The nanobody in this study covers a patch of a DUF4333 domain-containing protein from Hoyosella, made up of a helix, the loop that follows it and several strands. Structures and outcomes alike are computed, with binding judged by a prediction model's interface score rather than in the lab.

Target sequence: MRREITTGAVLAAGALLVAGCSSSVSTSDLEAEISAGIEEQTGEAPASLECPDSLDAEVGATVSCTFVDSLDTEYRVEARAAEVDGNDVDFEWEVAEIVTYGAADLELDLSRITGFDATEVSCESELQNTADASVRCVVSPDDDEEFAAVATVEADGEVYWSLDDDE

Starting nanobody: QVQLVESGGGLVQAGGSLRLSCAASGFTSDINAMAWYRQAPGKEREWVAAIYEIFGTTRYADSVKGRFTISRDNAKNTVYLQMNSLKPEDTAVYYCNVTLYLRLGGTEDYWGQGTQVTVSA

Predicted starting complex, target first:
């Protein structure tokens, strides 16, 4: 059984960043490394960068972070564990497109998961896939009953439904 | 080791009844929906009925409304399709389908191997 350690890109050399970590790359390590990489490539450090969770030490694990530049423009950054060797995690990152899900698109998808007509569901706004973003929706099968559902951007940058039971 | 096991198919005369069963096992995530589809030879697979975990909603294709009833036994993780007033047009292979609770726009679908229903004139 042979392991090959790739030492190609200096920007992706995360081995020293995980010293002492056993199961994940911490949010602070992700933020520091990604900020440094952005500054190197653009000449300017982010005004802020926030990762909502640590990156699991498992090949293919992802975290979607948000950075804001000096002009208050938001960007999405996707980090991915490319190689894991014991306690050492080599991760990659890239700036990703912000996706906006219109309220109508959210309503159609909520209709899919609940079986109710799209006319029986209503979402409060659109949703951008930035860190920790969420949108509240209601399911109204008749005039006297309402149920809440929340679409939330999770740490992997994907949108998940949860049903909020008390309304 | 996800498994869907259908049973209850067979040969029946027009106007008769059958009850299909689908037992689901090996799922570690919450099941969002269980459904029945059917496919006649040379035709596209068509949706027949669904039952959703959320709110217990049931939905039916227009062609089977009033004749077919979908139900679920949560303790056994089993979905049923009670088929009454069967017509020769109902002849098809019936497939069980399970959809897990998923991310927006995505589904994880699992299919059974199918059970034959034949309705003779």
């Amino acid at each position: 059984m042979r392991r090959e350690i790739t030492t190609g890109a200096v920007l992706a050399a995360g081995a020293l960043l995980v010293a002492g970590c056993s199961s994940s790359v911490s949010t602070s390590d992700l933020e520091a490394e990604i900020s440094a990489g952005i500054e190197e490539q653009t000449g300017e450090a982010p005004a802020s960068l926030e990762c909502p969770d640590s990156l699991d030490a498992e090949v293919g694990a992802t975290v979607s972070c948000t950075f804001v530049d000096s002009l208050d423009t938001e960007y999405r950054v996707e980090a991915r564990a490319a190689e894991v060797d014991g306690n050492d995690v080599d991760f990659e990152w890239e700036v990703a497109e912000i996706v906006t899900y219109g309220a109508a698109d959210l309503e159609l998808d909520l209709s899919r998961i609940t079986g109710f007509d799209a006319t029986e569901v209503s979402c409060e706004s659109e949703l951008q896939n930035t860190a920790d973003a969420s949108v509240r929706c209601v399911v109204s099968p008749d005039d006297d009953e309402e149920f809440a559902a929340v679409a939330t951007v999770e740490a992997d940058g994907e949108v998940y439904w949860s049903l909020d039971d008390d309304e | 080791q996800v498994q869907l096991v259908e049973s209850g198919g067979g040969l029946v005369q027009a106007g008769g009844s059958l009850r299909l069963s689908c037992a689901a096992s090996g799922f570690t995530s919450d099941i969002n929906a269980m459904a029945w589809y059917r496919q006649a030879p040379g035709k596209e697979r068509e949706w027949v009925a669904a039952i959703y975990e959320i709110f217990g909603t049931t939905r039916y294709a227009d062609s089977v409304k009033g004749r077919f009833t979908i139900s679920r036994d949560n303790a056994k993780n089993t979905v049923y399709l009670q088929m009454n007033s069967l017509k020769p047009e109902d002849t098809a292979v019936y497939y069980c389908n399970v959809t897990l609770y998923l991310r927006l726009g995505g589904t994880e679908d699992y299919w059974g191997q199918g059970t034959q229903v034949t309705v003779s004139a």

Numbering runs sequentially along each chain, not by an antibody scheme. At the start, the binder's CDR2 lies against target Ile113 through Phe116 and reaches Val139, Phe147 and Leu163. CDR3 meets target Asp109 and Arg112 on the helix, and Glu158 through Tyr160 on a strand. Each variant is built from, and compared with, the best design so far: the parent sequence.

What does L102Y do in CDR3?

Result: Predicted binding is improved, and Tyr102 is carried forward. The leucine only grazed target Trp161, and the tyrosine only grazes target Tyr160. The gains come next door, where binder Tyr101 now packs against target Asp109 and hydrogen-bonds to it and to Trp161, although binder Gly105 loses its backbone bond to Asp109. The benefit may be indirect, through the shape of the loop.

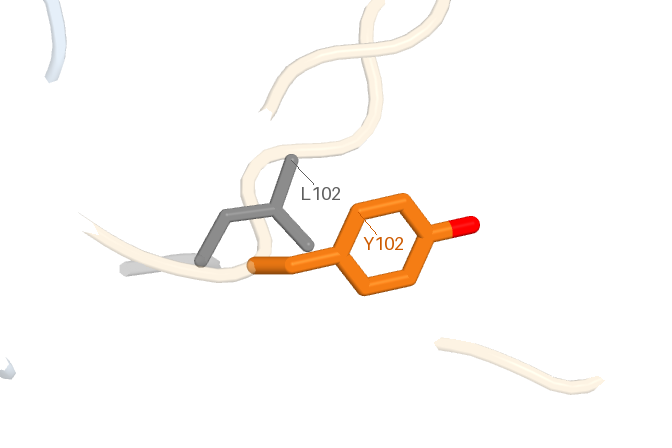
L102Y, with no target residue close enough to draw; close-ups show the old side chain in gray, the new one in orange and target residues in blue. In every panel, a dashed line is a polar contact in that particular model; only those that persist from model to model count as bonds in the text.

How does N32D fare in CDR1?

Result: The variant ranks worse. Asn32 rested on target Ile113, while aspartate makes no stable contact. Binder Ile31 moves onto target Ile113, Trp161 and Ser162, but binder Tyr101 loses its new contacts. A negative charge may be unwelcome beside the hydrophobic isoleucine.

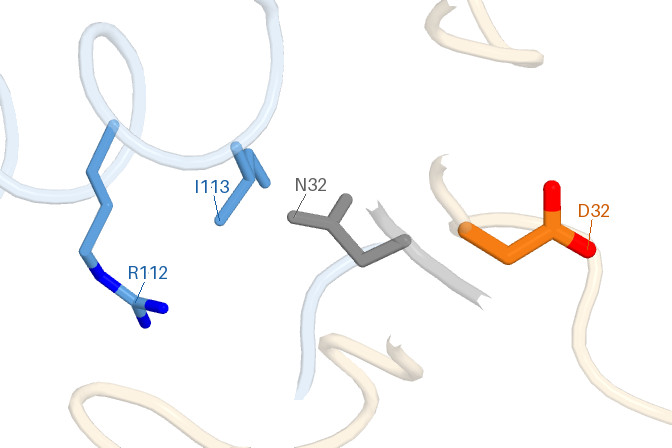
N32D with target Arg112 and Ile113.

What about removing a hydroxyl from CDR2 with Y52F?

Result: It is inferior by the score. Phenylalanine keeps the tyrosine's packing on target Thr114 and Gly115 and adds Ile113, so the contacts do not explain the drop.

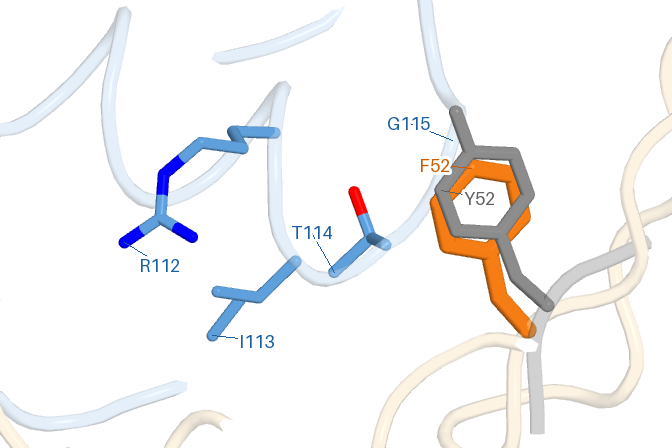
Y52F with target Arg112, Ile113, Thr114 and Gly115.

How does the binder respond to Y101L in CDR3?

Result: Predicted binding is sharply reduced, and the model cannot place the binder reliably. Binder Tyr101 lay against target Asp109, Ile113 and Trp161, hydrogen-bonding to the aspartate and the tryptophan. Leucine offers neither a flat ring nor a hydroxyl, which suggests that hydrophobicity alone is not enough here.

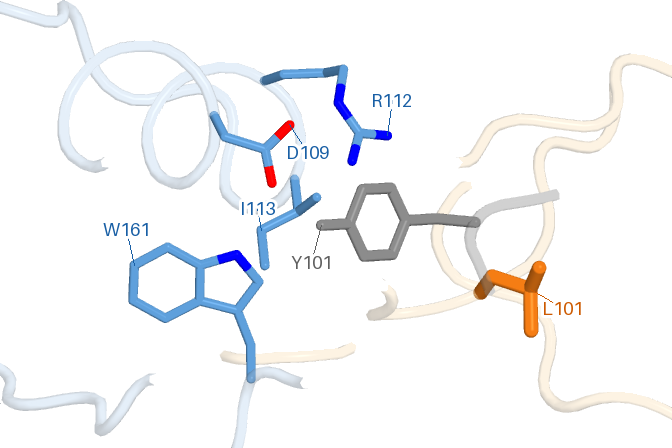
Y101L with target Asp109, Arg112, Ile113 and Trp161.

What happens with R59Y in CDR2?

Result: This variant ranks far worse, with no dependable binding mode. In the parent sequence, Arg59 simply packs on target Gly115, but in the starting design it also bonded to that residue's backbone and formed a salt bridge with Glu120. A flexible, positive side chain may suit this acidic neighborhood better than a rigid ring.

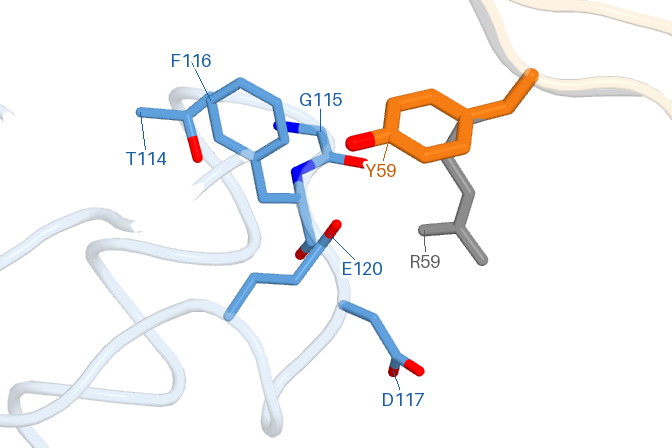
R59Y laid onto the earlier design's pose, with target Thr114, Gly115, Phe116, Asp117 and Glu120.

What is the effect of I54M, also in CDR2?

Result: Predicted binding is essentially unchanged, so Ile54 stays. Isoleucine touched only target Leu163, and the longer methionine adds Thr114 and Trp161. Binder Gly105 and Thr107 gain hydrogen bonds to target Asp109 and Arg112, while binder Tyr101 loses its bonds to Asp109 and Trp161. The gains and losses may cancel.

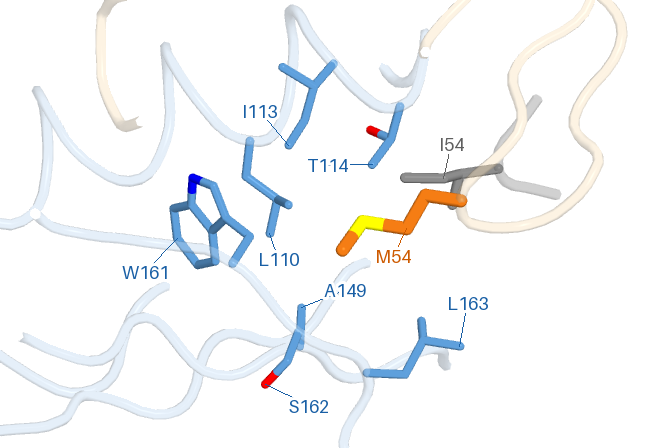
I54M with target residues including Thr114, Trp161 and Leu163.

Where does R103V in CDR3 rank?

Result: It ranks far worse, and the predicted complex becomes uncertain. Arg103 lay along target Glu158 and Tyr160, and in the starting design it formed a salt bridge with that glutamate. Short, neutral valine probably lacks both the reach and the charge for this strand.

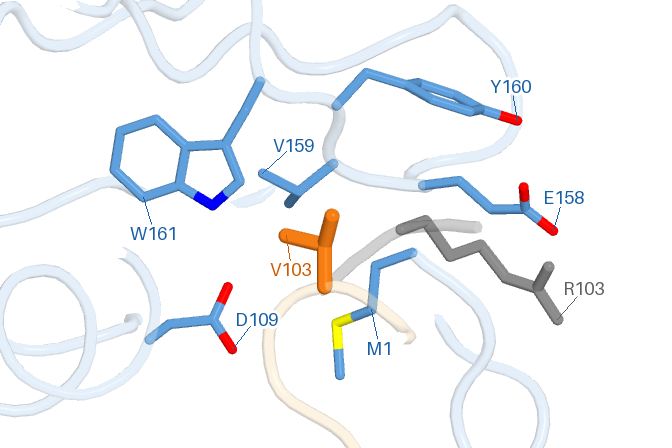
R103V with target residues including Glu158, Val159 and Tyr160.

What does Y102Q do in the same loop?

Result: By the score it is greatly inferior, and no trustworthy pose emerges. Tyr102 only brushed target Tyr160, so lost contacts hardly account for this. Since leucine and tyrosine both support a complex, the loop may need a bulky, largely nonpolar residue here to hold its shape.

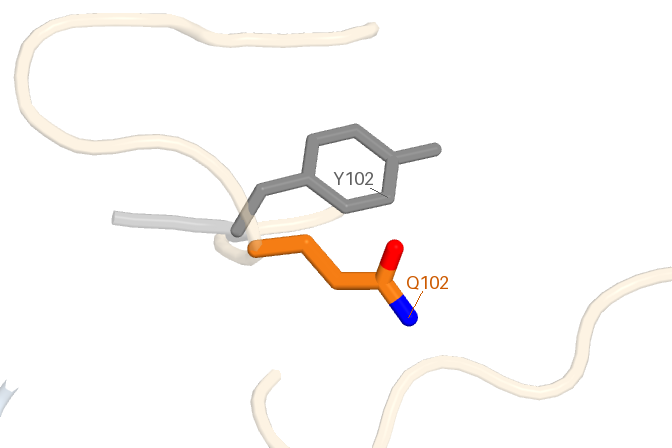
Y102Q laid onto the earlier design's pose, with no target residue close enough to draw.

And how does Y101N fare in CDR3?

Result: Predicted binding is reduced. The asparagine touches target Tyr160 instead of Asp109, Ile113 and Trp161. Binder Tyr102 takes over the packing on Ile113 and Trp161 and bonds backbone to backbone with the latter, while binder Asn32 leaves Ile113. The loop seems to shift to put another ring in the vacancy, which may be why this costs less than leucine did.

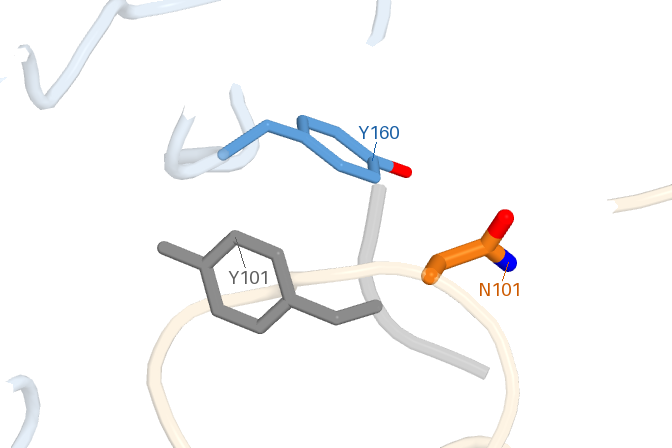
Y101N with target Tyr160, the old binder laid onto the new pose.

What comes of G106S, farther along CDR3?

Result: The variant ranks about level with the parent sequence, which is retained. Neither glycine nor serine holds a lasting contact with the target, so there appears to be room for a small side chain but nothing to gain from this one.

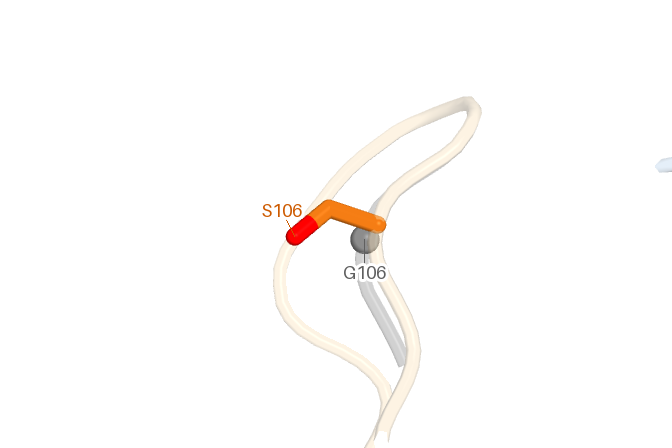
G106S, with no target residue close enough to draw.

How do Y52F and I54L behave together in CDR2?

Result: The pair is superior by the score, and both are carried forward. Phe52 again adds target Ile113. Leu54 keeps target Leu163 and adds Thr114, Trp161 and Ser162, while neighboring Phe55 gains target Val139, Ala148 and Ala149. Binder Tyr101 gives up its packing on Asp109 and its bond to Trp161.

CDR2 appears to settle more fully into the hydrophobic surface between helix and strands. Y52F alone ranked worse and I54L is not tested alone, so the benefit could come from the leucine or from the combination.

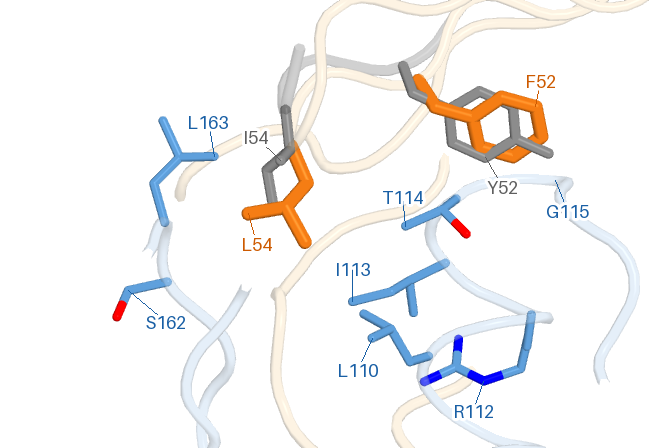
Y52F and I54L with target residues including Ile113, Thr114, Ser162 and Leu163, the old binder laid onto the new pose.

What follows from combining Y102R and L104R in CDR3?

Result: Predicted binding is greatly reduced, leaving the binder's placement in doubt. Tyr102 had little direct contact, but Leu104 packed against the target's own Tyr101, Asp109 and Val159, with a backbone-to-backbone bond to Val159. Arginine may fit that partly hydrophobic spot poorly, or the loop may miss its tyrosine. This variant cannot separate the two.

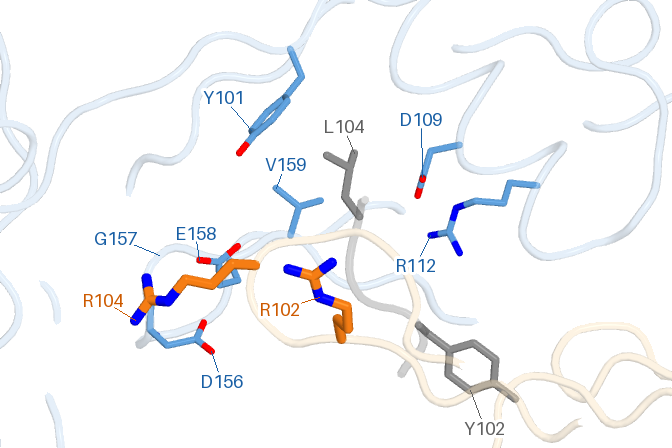
Y102R and L104R laid onto the earlier design's pose, with target residues including Tyr101, Asp109 and Val159.

What about Y102G together with G106L?

Result: The pair ranks far worse and yields no convincing complex. The original residues only skimmed target Tyr160 and Arg112, respectively, so the contacts explain little. Moving a flexible glycine from one position to another could reshape CDR3, though neither substitution can be blamed alone.

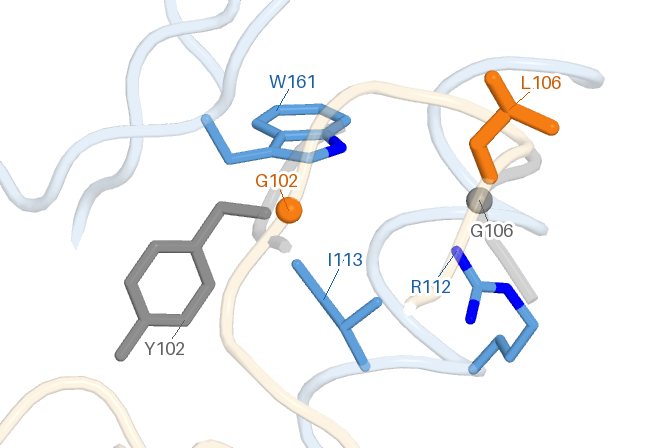
Y102G and G106L with target Arg112, Ile113 and Trp161.

How does N32D fare now that the parent sequence carries Phe52 and Leu54?

Result: It is far inferior by the score, this time without a reliable pose. Asn32 again lay against target Ile113. Losses in two backgrounds suggest that this spot prefers a neutral amide to a carboxylate of similar shape.

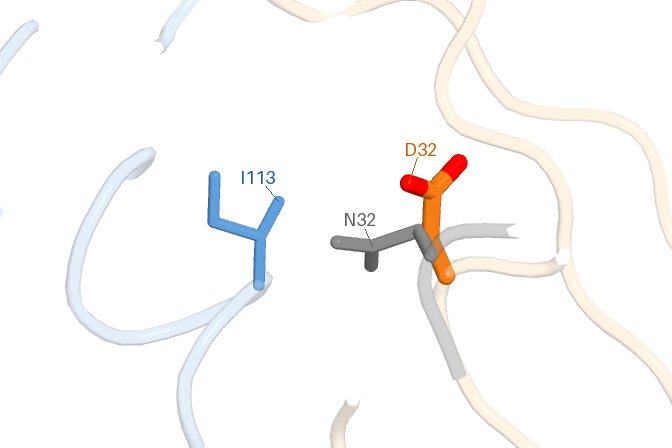
N32D with target Ile113.

What does T57N do in CDR2?

Result: Predicted binding is improved, and the substitution is kept. Thr57 packed on target Phe116 and Phe147. Asparagine gives up Phe147 but hydrogen-bonds to the backbone of Thr114, a link that threonine made in the starting design but not in the parent sequence. Binder Asn32 also gains a bond to the backbone of target Ile113, and binder Thr107 packs on Arg112. The amides plausibly satisfy exposed backbone groups at the end of the helix.

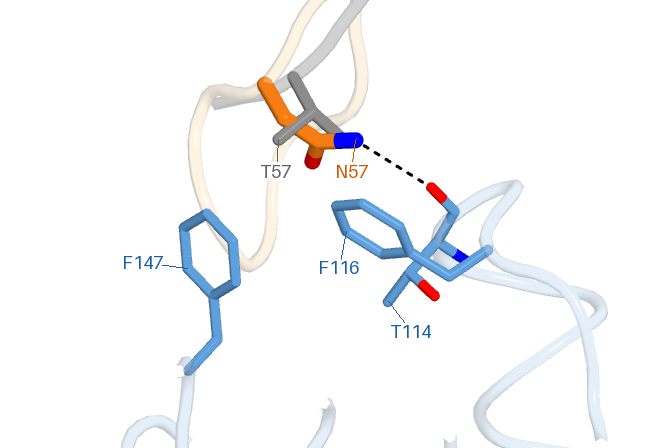
T57N with target Thr114, Phe116 and Phe147.

The best design carries Y52F, I54L, T57N and L102Y. It ranks far better than the start, although its predicted interface is only moderately confident.

Final nanobody: QVQLVESGGGLVQAGGSLRLSCAASGFTSDINAMAWYRQAPGKEREWVAAIFELFGNTRYADSVKGRFTISRDNAKNTVYLQMNSLKPEDTAVYYCNVTLYYRLGGTEDYWGQGTQVTVSA

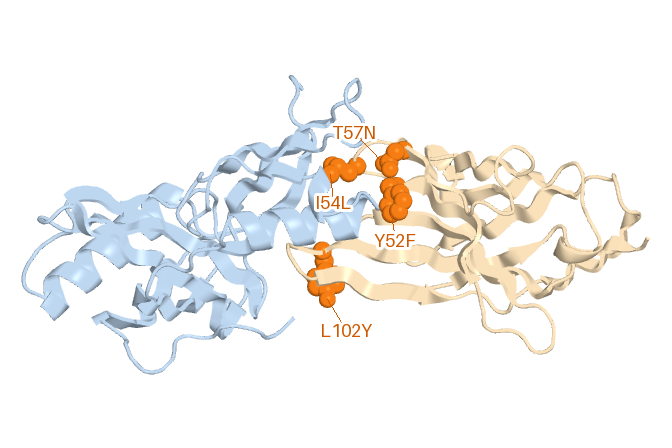
The whole final complex, with the target pale blue, the binder pale orange and side chains that differ from the start as orange spheres.

For this target, the predictions favor a hydrophobic CDR2 with polar edges. Binder Phe52, adopted together with Leu54, covers target Ile113 through Gly115, while Leu54 and Phe55 span from Thr114 to the strands bearing Val139, Phe147, Trp161 and Leu163. Around them, binder Asn32, Asn57 and Arg59 hydrogen-bond to the backbone of target Ile113, Thr114 and Gly115, respectively.

In CDR3, they favor tyrosine at binder position 101 against target Ile113 and Trp161, and another at 102, apparently to support the loop. Binder Arg103 supplies a long, positive side chain for target Glu158, and Leu104 a nonpolar one beside Val159. They disfavor aspartate at binder position 32, tyrosine at 59, leucine or asparagine at 101, glutamine at 102 and valine at 103, along with Y52F on its own and both double substitutions that remove Tyr102.